A binder for this site on a HEAT repeat domain-containing protein has to cover nonpolar patches spread over several helices while accommodating the polar and charged side chains between them. The starting minibinder, 68 residues long, lays two helices across this surface. All structures and binding effects here are computed estimates, untested by experiment.

Target: MSGPDIPLQAFAALLHSDNVATVCRALNMYQVAASYTRLSGGNPLEPLGGEVRLVAREILSRPPVEADEEIRAGFDHLSALNVLTSLAEPEDAELIARVLESTEDEQIRAVATLAAAAVRNQ

Starting binder: VKPPRELSFNEIGLEFARLAVESLRRHEARGRSPEDAIDEARREVHEEFARRLDPPPYERNLEELRAL

Computed backbone of the complex, before any changes:
Amino acid sequence: MSGPDIPLQAFAALLHSDNVATVCRALNMYQVAASYTRLSGGNPLEPLGGEVRLVAREILSRPPVEADEEIRAGFDHLSALNVLTSLAEPEDAELIARVLESTEDEQIRAVATLAAAAVRNQ
Amino acid sequence: VKPPRELSFNEIGLEFARLAVESLRRHEARGRSPEDAIDEARREVHEEFARRLDPPPYERNLEELRAL
């Protein structure tokens, strides 16, 4: 039986927030959960992996955010690409390639490169 | 030096990206084929990231975010 649903409901609320910094927090929380498979029952956020992927795709379809008090410039793209290093599907190849072609940010380029590899290894 | 479990999620996302840069640079320096180097870099980054977050800050960070 699954554990309590409180973490999933709270996570989903953050993921669908109107505040981009909050969405980024959710994406990076998913990245932690996905990277740490020693948790009881594996990745506790796995049931929402499909939603995370869709949010990441939507973010990459828009220009990267400008910096504000809470997040650096492009942190939304960076956070979306972080999760796509695990969640990318073949249909994401073109979107990731466009990021690689347009970015001058070393970190975004590096994470996008890893996300492209995830696509190729599907 | 701040332990990884005390990092905010923004700091954690930046840490993943920093590891990605470092790993790709390392594999390029070794002269491996580009595809093999990138595949290996991806595995290394995920492994190192998981290792740095052991034990995972799952409960503390979820409770902090629920309070929003």

On the binder's first helix, Phe16 rests against target Gln31, Asn82 and Thr85, while Ala20 and Leu24 cover target Ala110 and Leu114. On its second, Arg42 and His46 hydrogen-bond to target Thr85. Substitutions are always in the binder, and each variant is compared with the reference, the best design so far.

Ala50→Arg and Tyr58→Trp alter the second helix, where alanine touches target Ser35 and tyrosine grazes target Pro44. One would expect this variant to bind about as tightly as the starting reference. The indole reaches target Ala33 and Pro44, while the arginine meets target Tyr36 but lies near target Arg38. Charge repulsion may offset the added packing.

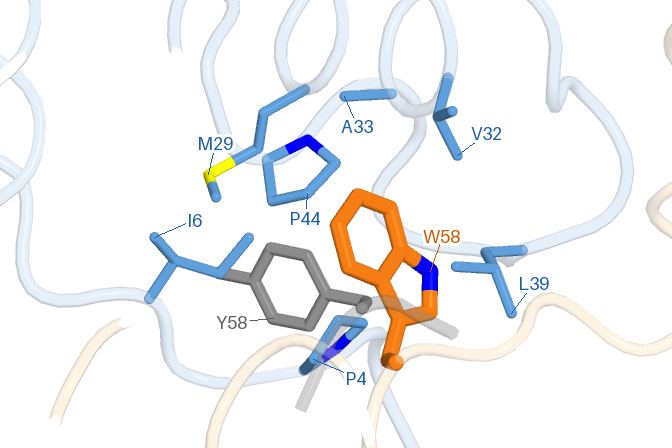
Tyr58→Trp near target Ala33 and Pro44, with the old side chain gray, the new one orange and target residues blue. The close-ups each come from a single predicted structure, whose polar contacts are dashed; the text counts only contacts that most of the models share.

Val21→Met replaces a first-helix residue lying against target Glu106, Gln107 and Ala110, and Tyr58→Phe removes the hydroxyl from the ring near target Pro44. The pair is predicted to leave the binder about equally potent at binding. Methionine keeps valine's partners, and phenylalanine contacts target Ala33, Tyr36 and Pro44, extra packing that brings no evident benefit.

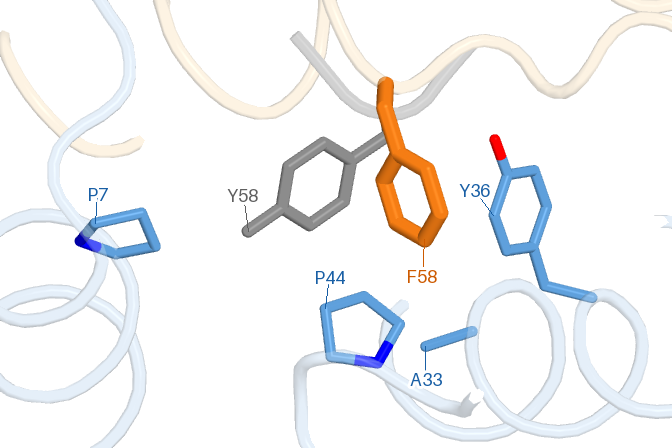
Tyr58→Phe beside target Ala33, Tyr36 and Pro44.

Phe16→Leu shrinks the side chain on target Gln31, Asn82 and Thr85, while Leu24→Trp enlarges the one on target Ala110, Thr113 and Leu114. The computed result is a large regression from the reference. No reliable bound arrangement emerges, so new contacts cannot be read. Losing the phenyl ring could leave a gap, or the indole could crowd the target helix; the two effects are not separated.

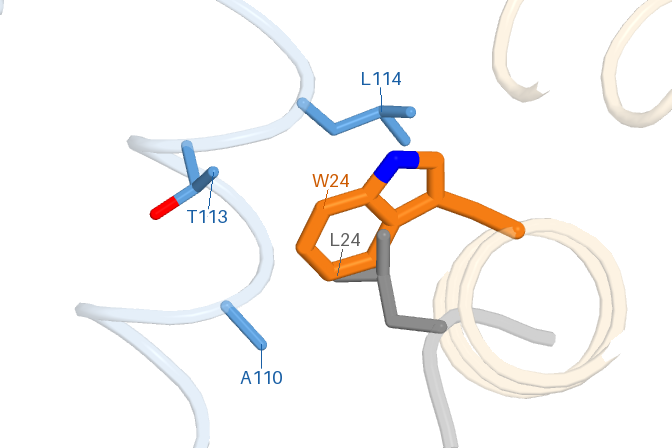
Leu24→Trp with target Ala110, Thr113 and Leu114.

Ala50→Lys, beside target Ser35, comes with Asp54→Thr, which replaces an aspartate hydrogen-bonded to target Tyr36 and salt-bridged to target Arg38. Following these substitutions, the modelled binder binds about as strongly as before. Lysine stays on target Ser35, and threonine finds no lasting partner. The aspartate's polar contacts appear dispensable, although new packing elsewhere may compensate.

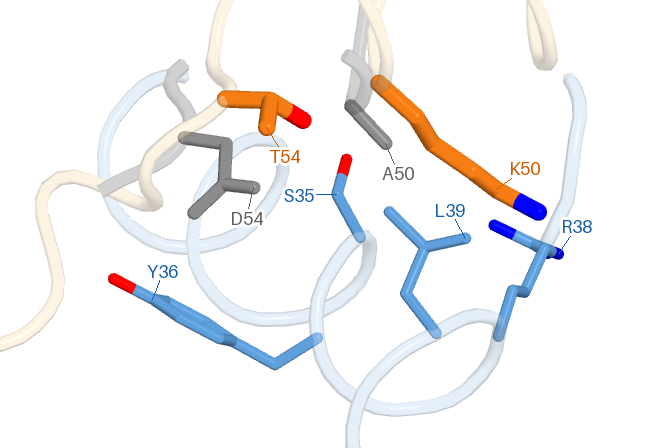
Ala50→Lys and Asp54→Thr near target Ser35, Tyr36 and Arg38.

Ala17→Gly removes a first-helix methyl group from target Leu78 and Gln107, and Tyr58→Gln replaces the ring near target Pro44. The variant shows essentially unchanged predicted binding. Glycine only brushes the target and glutamine lies against target Pro44, while binder Phe16 and Ala20 gain contact with target Val111. The helix may settle enough to make up for the missing methyl.

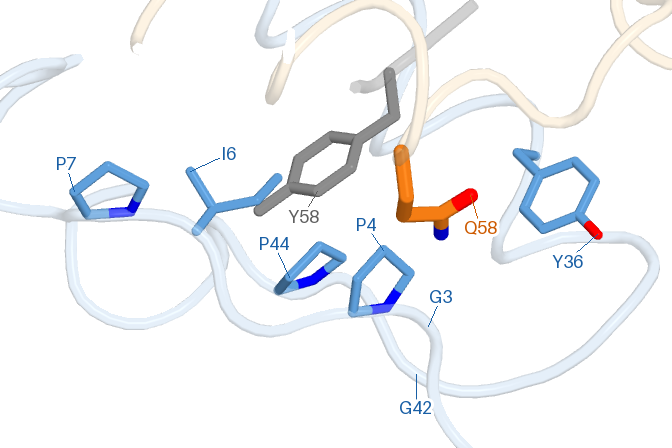
Tyr58→Gln among target Ile6, Tyr36 and Pro44.

Ala17→Ser adds a hydroxyl by target Leu78 and Gln107, and Leu65→Phe changes a residue late in the second helix that touches target Leu14 and Met29. According to the structural model, binding is largely unaffected. Serine retains alanine's contacts, and phenylalanine keeps target Met29 while trading target Leu14 for Ile6 and Pro7, plausibly an even exchange of nonpolar surface.

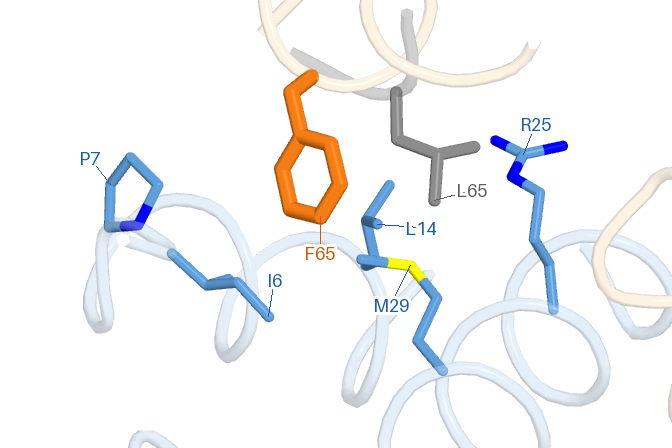
Leu65→Phe near target Ile6, Pro7, Leu14 and Met29.

Ile38→Ala and Leu62→Val shorten second-helix side chains that touch target Thr113 and Pro7, respectively. One would expect this variant to bind far more tightly than the starting design, and it becomes the reference. Alanine just skims the target helix around Thr113, and valine moves onto target Ile6. Binder Glu35 gains packing and a backbone hydrogen bond with target Arg120, and binder His46 reaches target Ser86. Less bulk may let the helix seat better, though neither substitution can be credited alone.

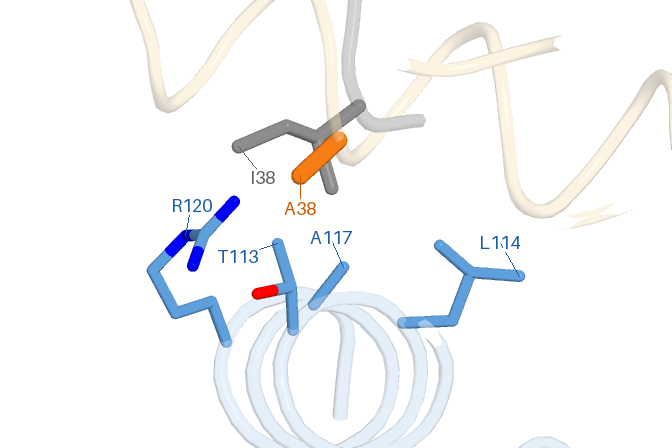
Ile38→Ala facing target Thr113, Leu114, Ala117 and Arg120.

Glu35→Asp shortens the acid beside target Arg120, and Ala50→Val enlarges a residue now only grazing target Ser35. The predictions suggest a binder about as potent as the new reference. Aspartate adds a salt bridge to target Arg120, and valine contacts target Ser35, Tyr36 and Leu39. Binder His46 loses target Ser86, which may cancel these gains.

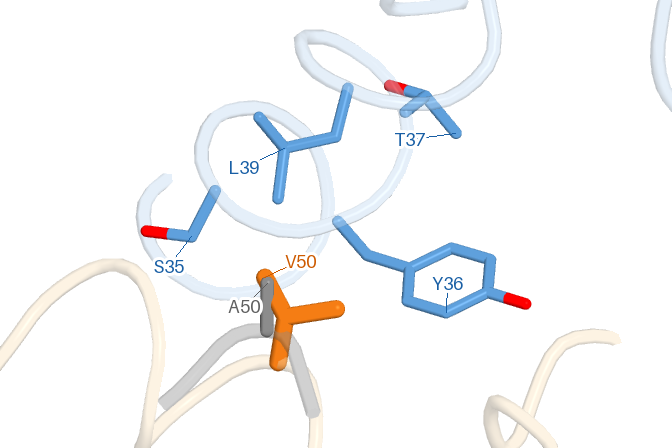
Ala50→Val beside target Ser35, Tyr36 and Leu39.

Leu14→Glu puts an acid where the first helix meets target Arg72 and Phe75, and Asp54→Ala removes one that has no stable partner in this reference. The computed outcome is no appreciable change. Glutamate keeps both of leucine's contacts, perhaps through its methylene groups, and alanine scarcely reaches target Tyr36.

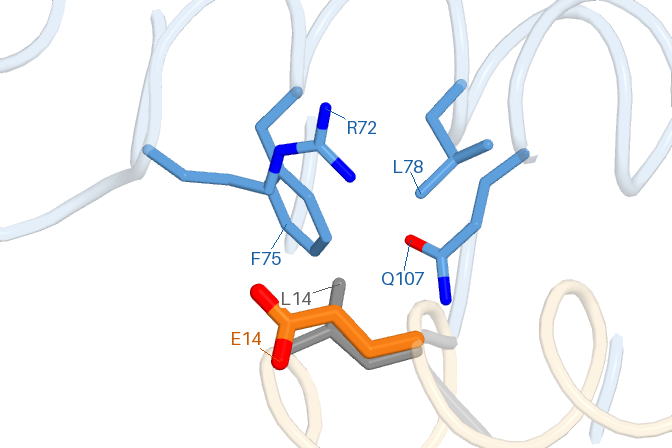
Leu14→Glu near target Arg72 and Phe75.

Leu14→Phe changes the same contact with target Arg72 and Phe75, this time with Glu35→Asp beside target Arg120. After both substitutions, the binder is expected to bind about as strongly as before. The ring adds target Leu78 and the aspartate pairs with target Arg120, but binder Glu64 loses its salt bridge to target Arg25, possibly balancing the additions.

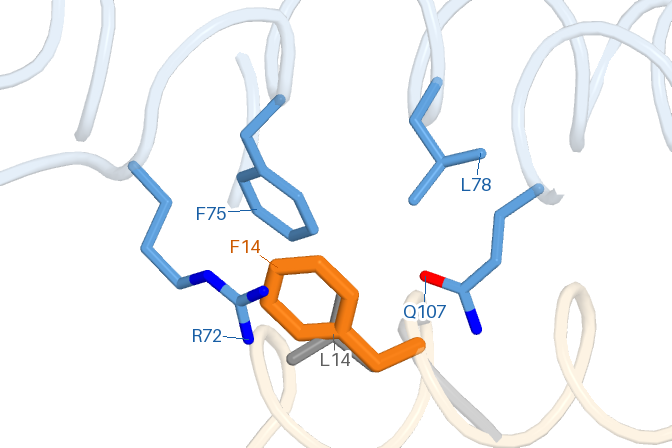
Leu14→Phe with target Arg72, Phe75 and Leu78.

Phe9→Ser removes a first-helix ring spanning target Arg25, Asn28, Met29 and Val32, while Ile12→Leu shifts the branching of a side chain on target Val32. This variant shows better predicted binding and becomes the reference. Serine touches target Asn28 and Met29, and leucine retains target Val32. Binder Asn10 now rests on target Arg25 and hydrogen-bonds to target Asn28, suggesting that the pair makes room for its amide to approach.

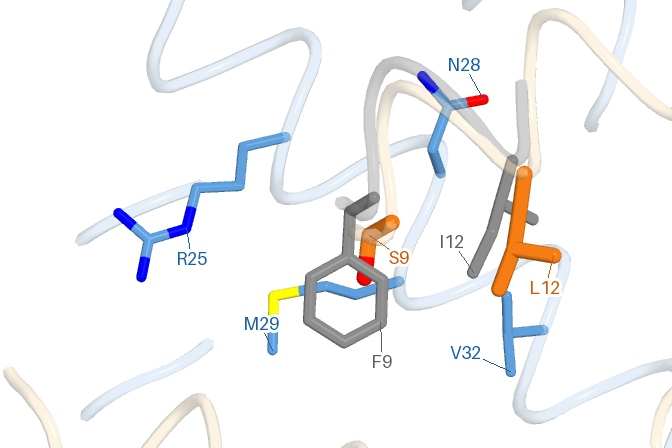
Fewer target residues surround Phe9→Ser and Ile12→Leu in this close-up than in the whole complex: Arg25, Asn28, Met29 and Val32.

Asp54→Ala replaces the still unpartnered aspartate, and Pro57→Gly removes a second-helix ring lying on target Val32 and Tyr36. In the structural model, the pair increases binding, and both substitutions are carried forward. Glycine hardly touches the target, but alanine settles on target Ser35 and Tyr36, and binder Ala50 gains a backbone hydrogen bond to target Ser35. Because Asp54→Ala brought no gain with Leu14→Glu, its fit here may depend on glycine's backbone freedom, although the reference has also changed.

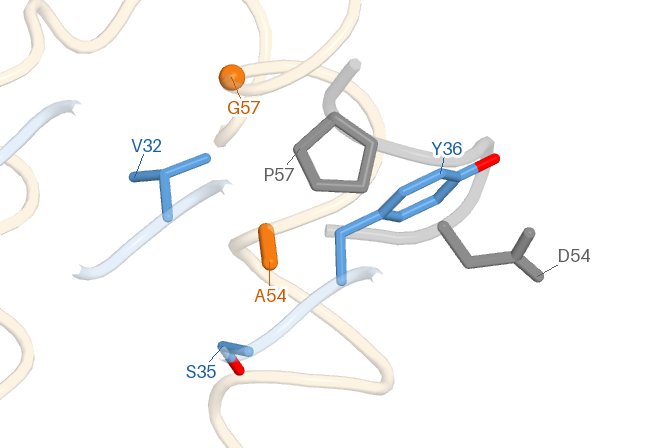
Asp54→Ala and Pro57→Gly near target Val32, Ser35 and Tyr36, with the old binder laid onto the new pose.

Leu14→Phe, at target Arg72 and Phe75, is now paired with Glu35→Ile, at target Arg120. One would expect about the same affinity as the reference. The ring again adds target Leu78, while binder Asn10 loses its packing against target Arg25. Isoleucine preserves the packing and backbone hydrogen bond with target Arg120, so that contact seems not to need an acid.

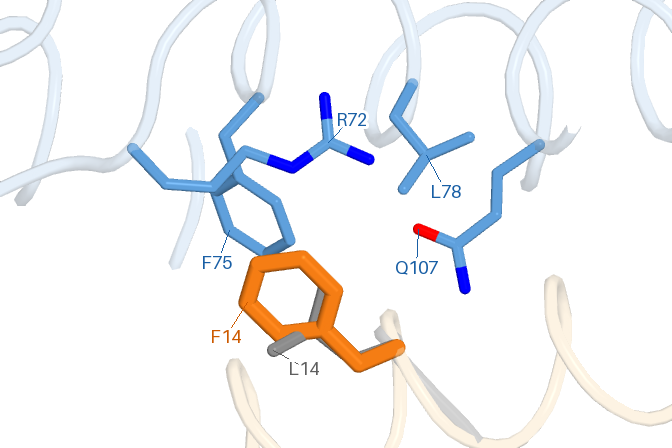
Leu14→Phe among target Arg72, Phe75, Leu78 and Gln107.

Arg25→His replaces the binder's salt-bridge partner for target Glu106, and Leu68→Ile alters its terminal residue, on target Ala10 and Leu14. The pair is predicted to leave binding potency about level. Histidine hydrogen-bonds to the same glutamate and isoleucine covers the same patch, so each appears an adequate stand-in.

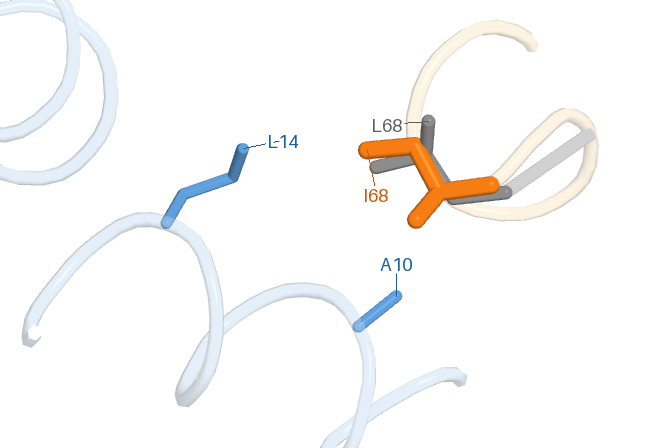
Leu68→Ile beside target Ala10 and Leu14.

Asp39→Leu removes a second-helix salt bridge to target Arg120 and a hydrogen bond to target Asn121, while Val62→Ile enlarges the residue on target Ile6. The modelled result is no real change from the reference. Leucine lies against target Ala117 and Asn121, isoleucine keeps target Ile6, and binder Glu35 loses target Arg120. Nonpolar packing may substitute for the lost polar contacts.

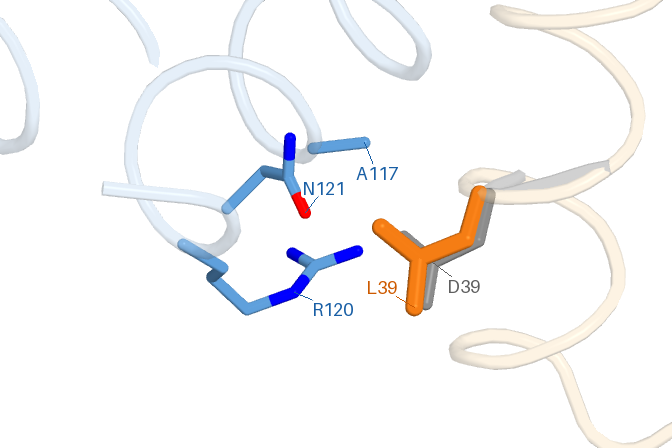
Asp39→Leu facing target Ala117, Arg120 and Asn121.

Ala17→Lys lengthens the residue against target Leu78 and Gln107, and Phe49→Val removes a second-helix ring from target Val32 and Ser35. Following these substitutions, the binder is predicted to bind far more weakly, and the reference stands. Lysine adds target Val111 but brings its positive charge near target Arg72, while valine loses target Val32. Binder Asn10 and Ala20 also lose their hold on target Arg25 and Ala110, respectively. Repulsion, crowding and lost aromatic packing could each contribute.

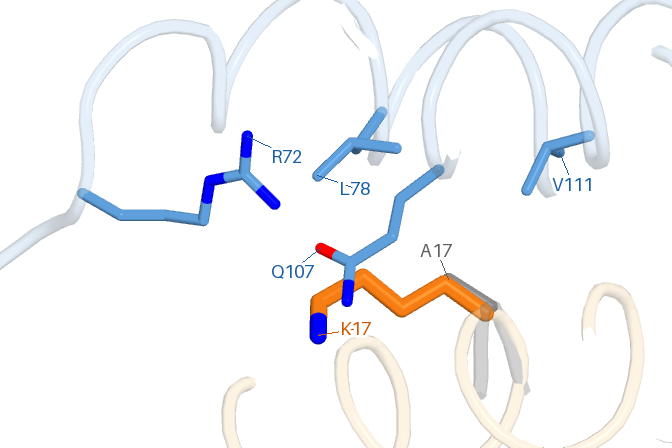
Ala17→Lys near target Arg72, Leu78, Gln107 and Val111.

The best design overall carries Phe9→Ser, Ile12→Leu, Ile38→Ala, Asp54→Ala, Pro57→Gly and Leu62→Val. It is predicted to bind far better than the start, with a confidently modelled interface.

Final binder: VKPPRELSSNELGLEFARLAVESLRRHEARGRSPEDAADEARREVHEEFARRLAPPGYERNVEELRAL

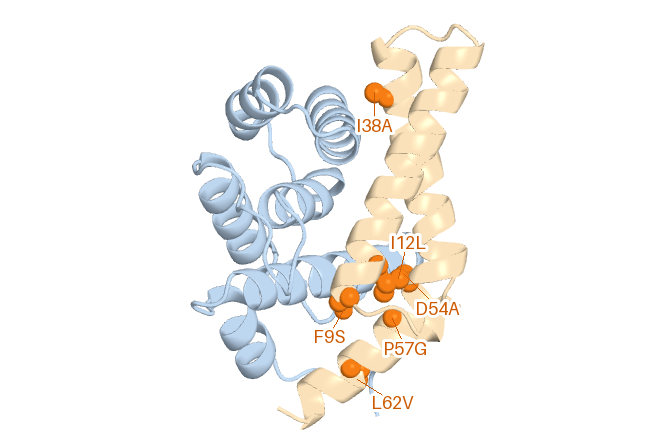
The final complex, with the target pale blue, the binder pale orange and side chains that differ from the start as orange spheres.

The predictions favor a binder that keeps a nonpolar face of Phe16, Ala17, Ala20, Leu24, Val45 and Phe49, with Asn10 hydrogen-bonding to target Arg25 and Asn28, the Gly13 backbone to target Asn82, and Arg42 and His46 to target Thr85. Around this core they mostly favor less bulk, on evidence that comes in pairs: Ala38 with Val62, Ser9 with Leu12, and Ala54 with Gly57. Binder positions 14, 35, 50 and 58 accept varied side chains, and extra packing or salt bridges there bring no clear predicted gain. Position 17 tolerates alanine, glycine or serine. The combinations to avoid are a long cation at 17 with loss of the ring at 49, and loss of the ring at 16 with a bulky aromatic at 24.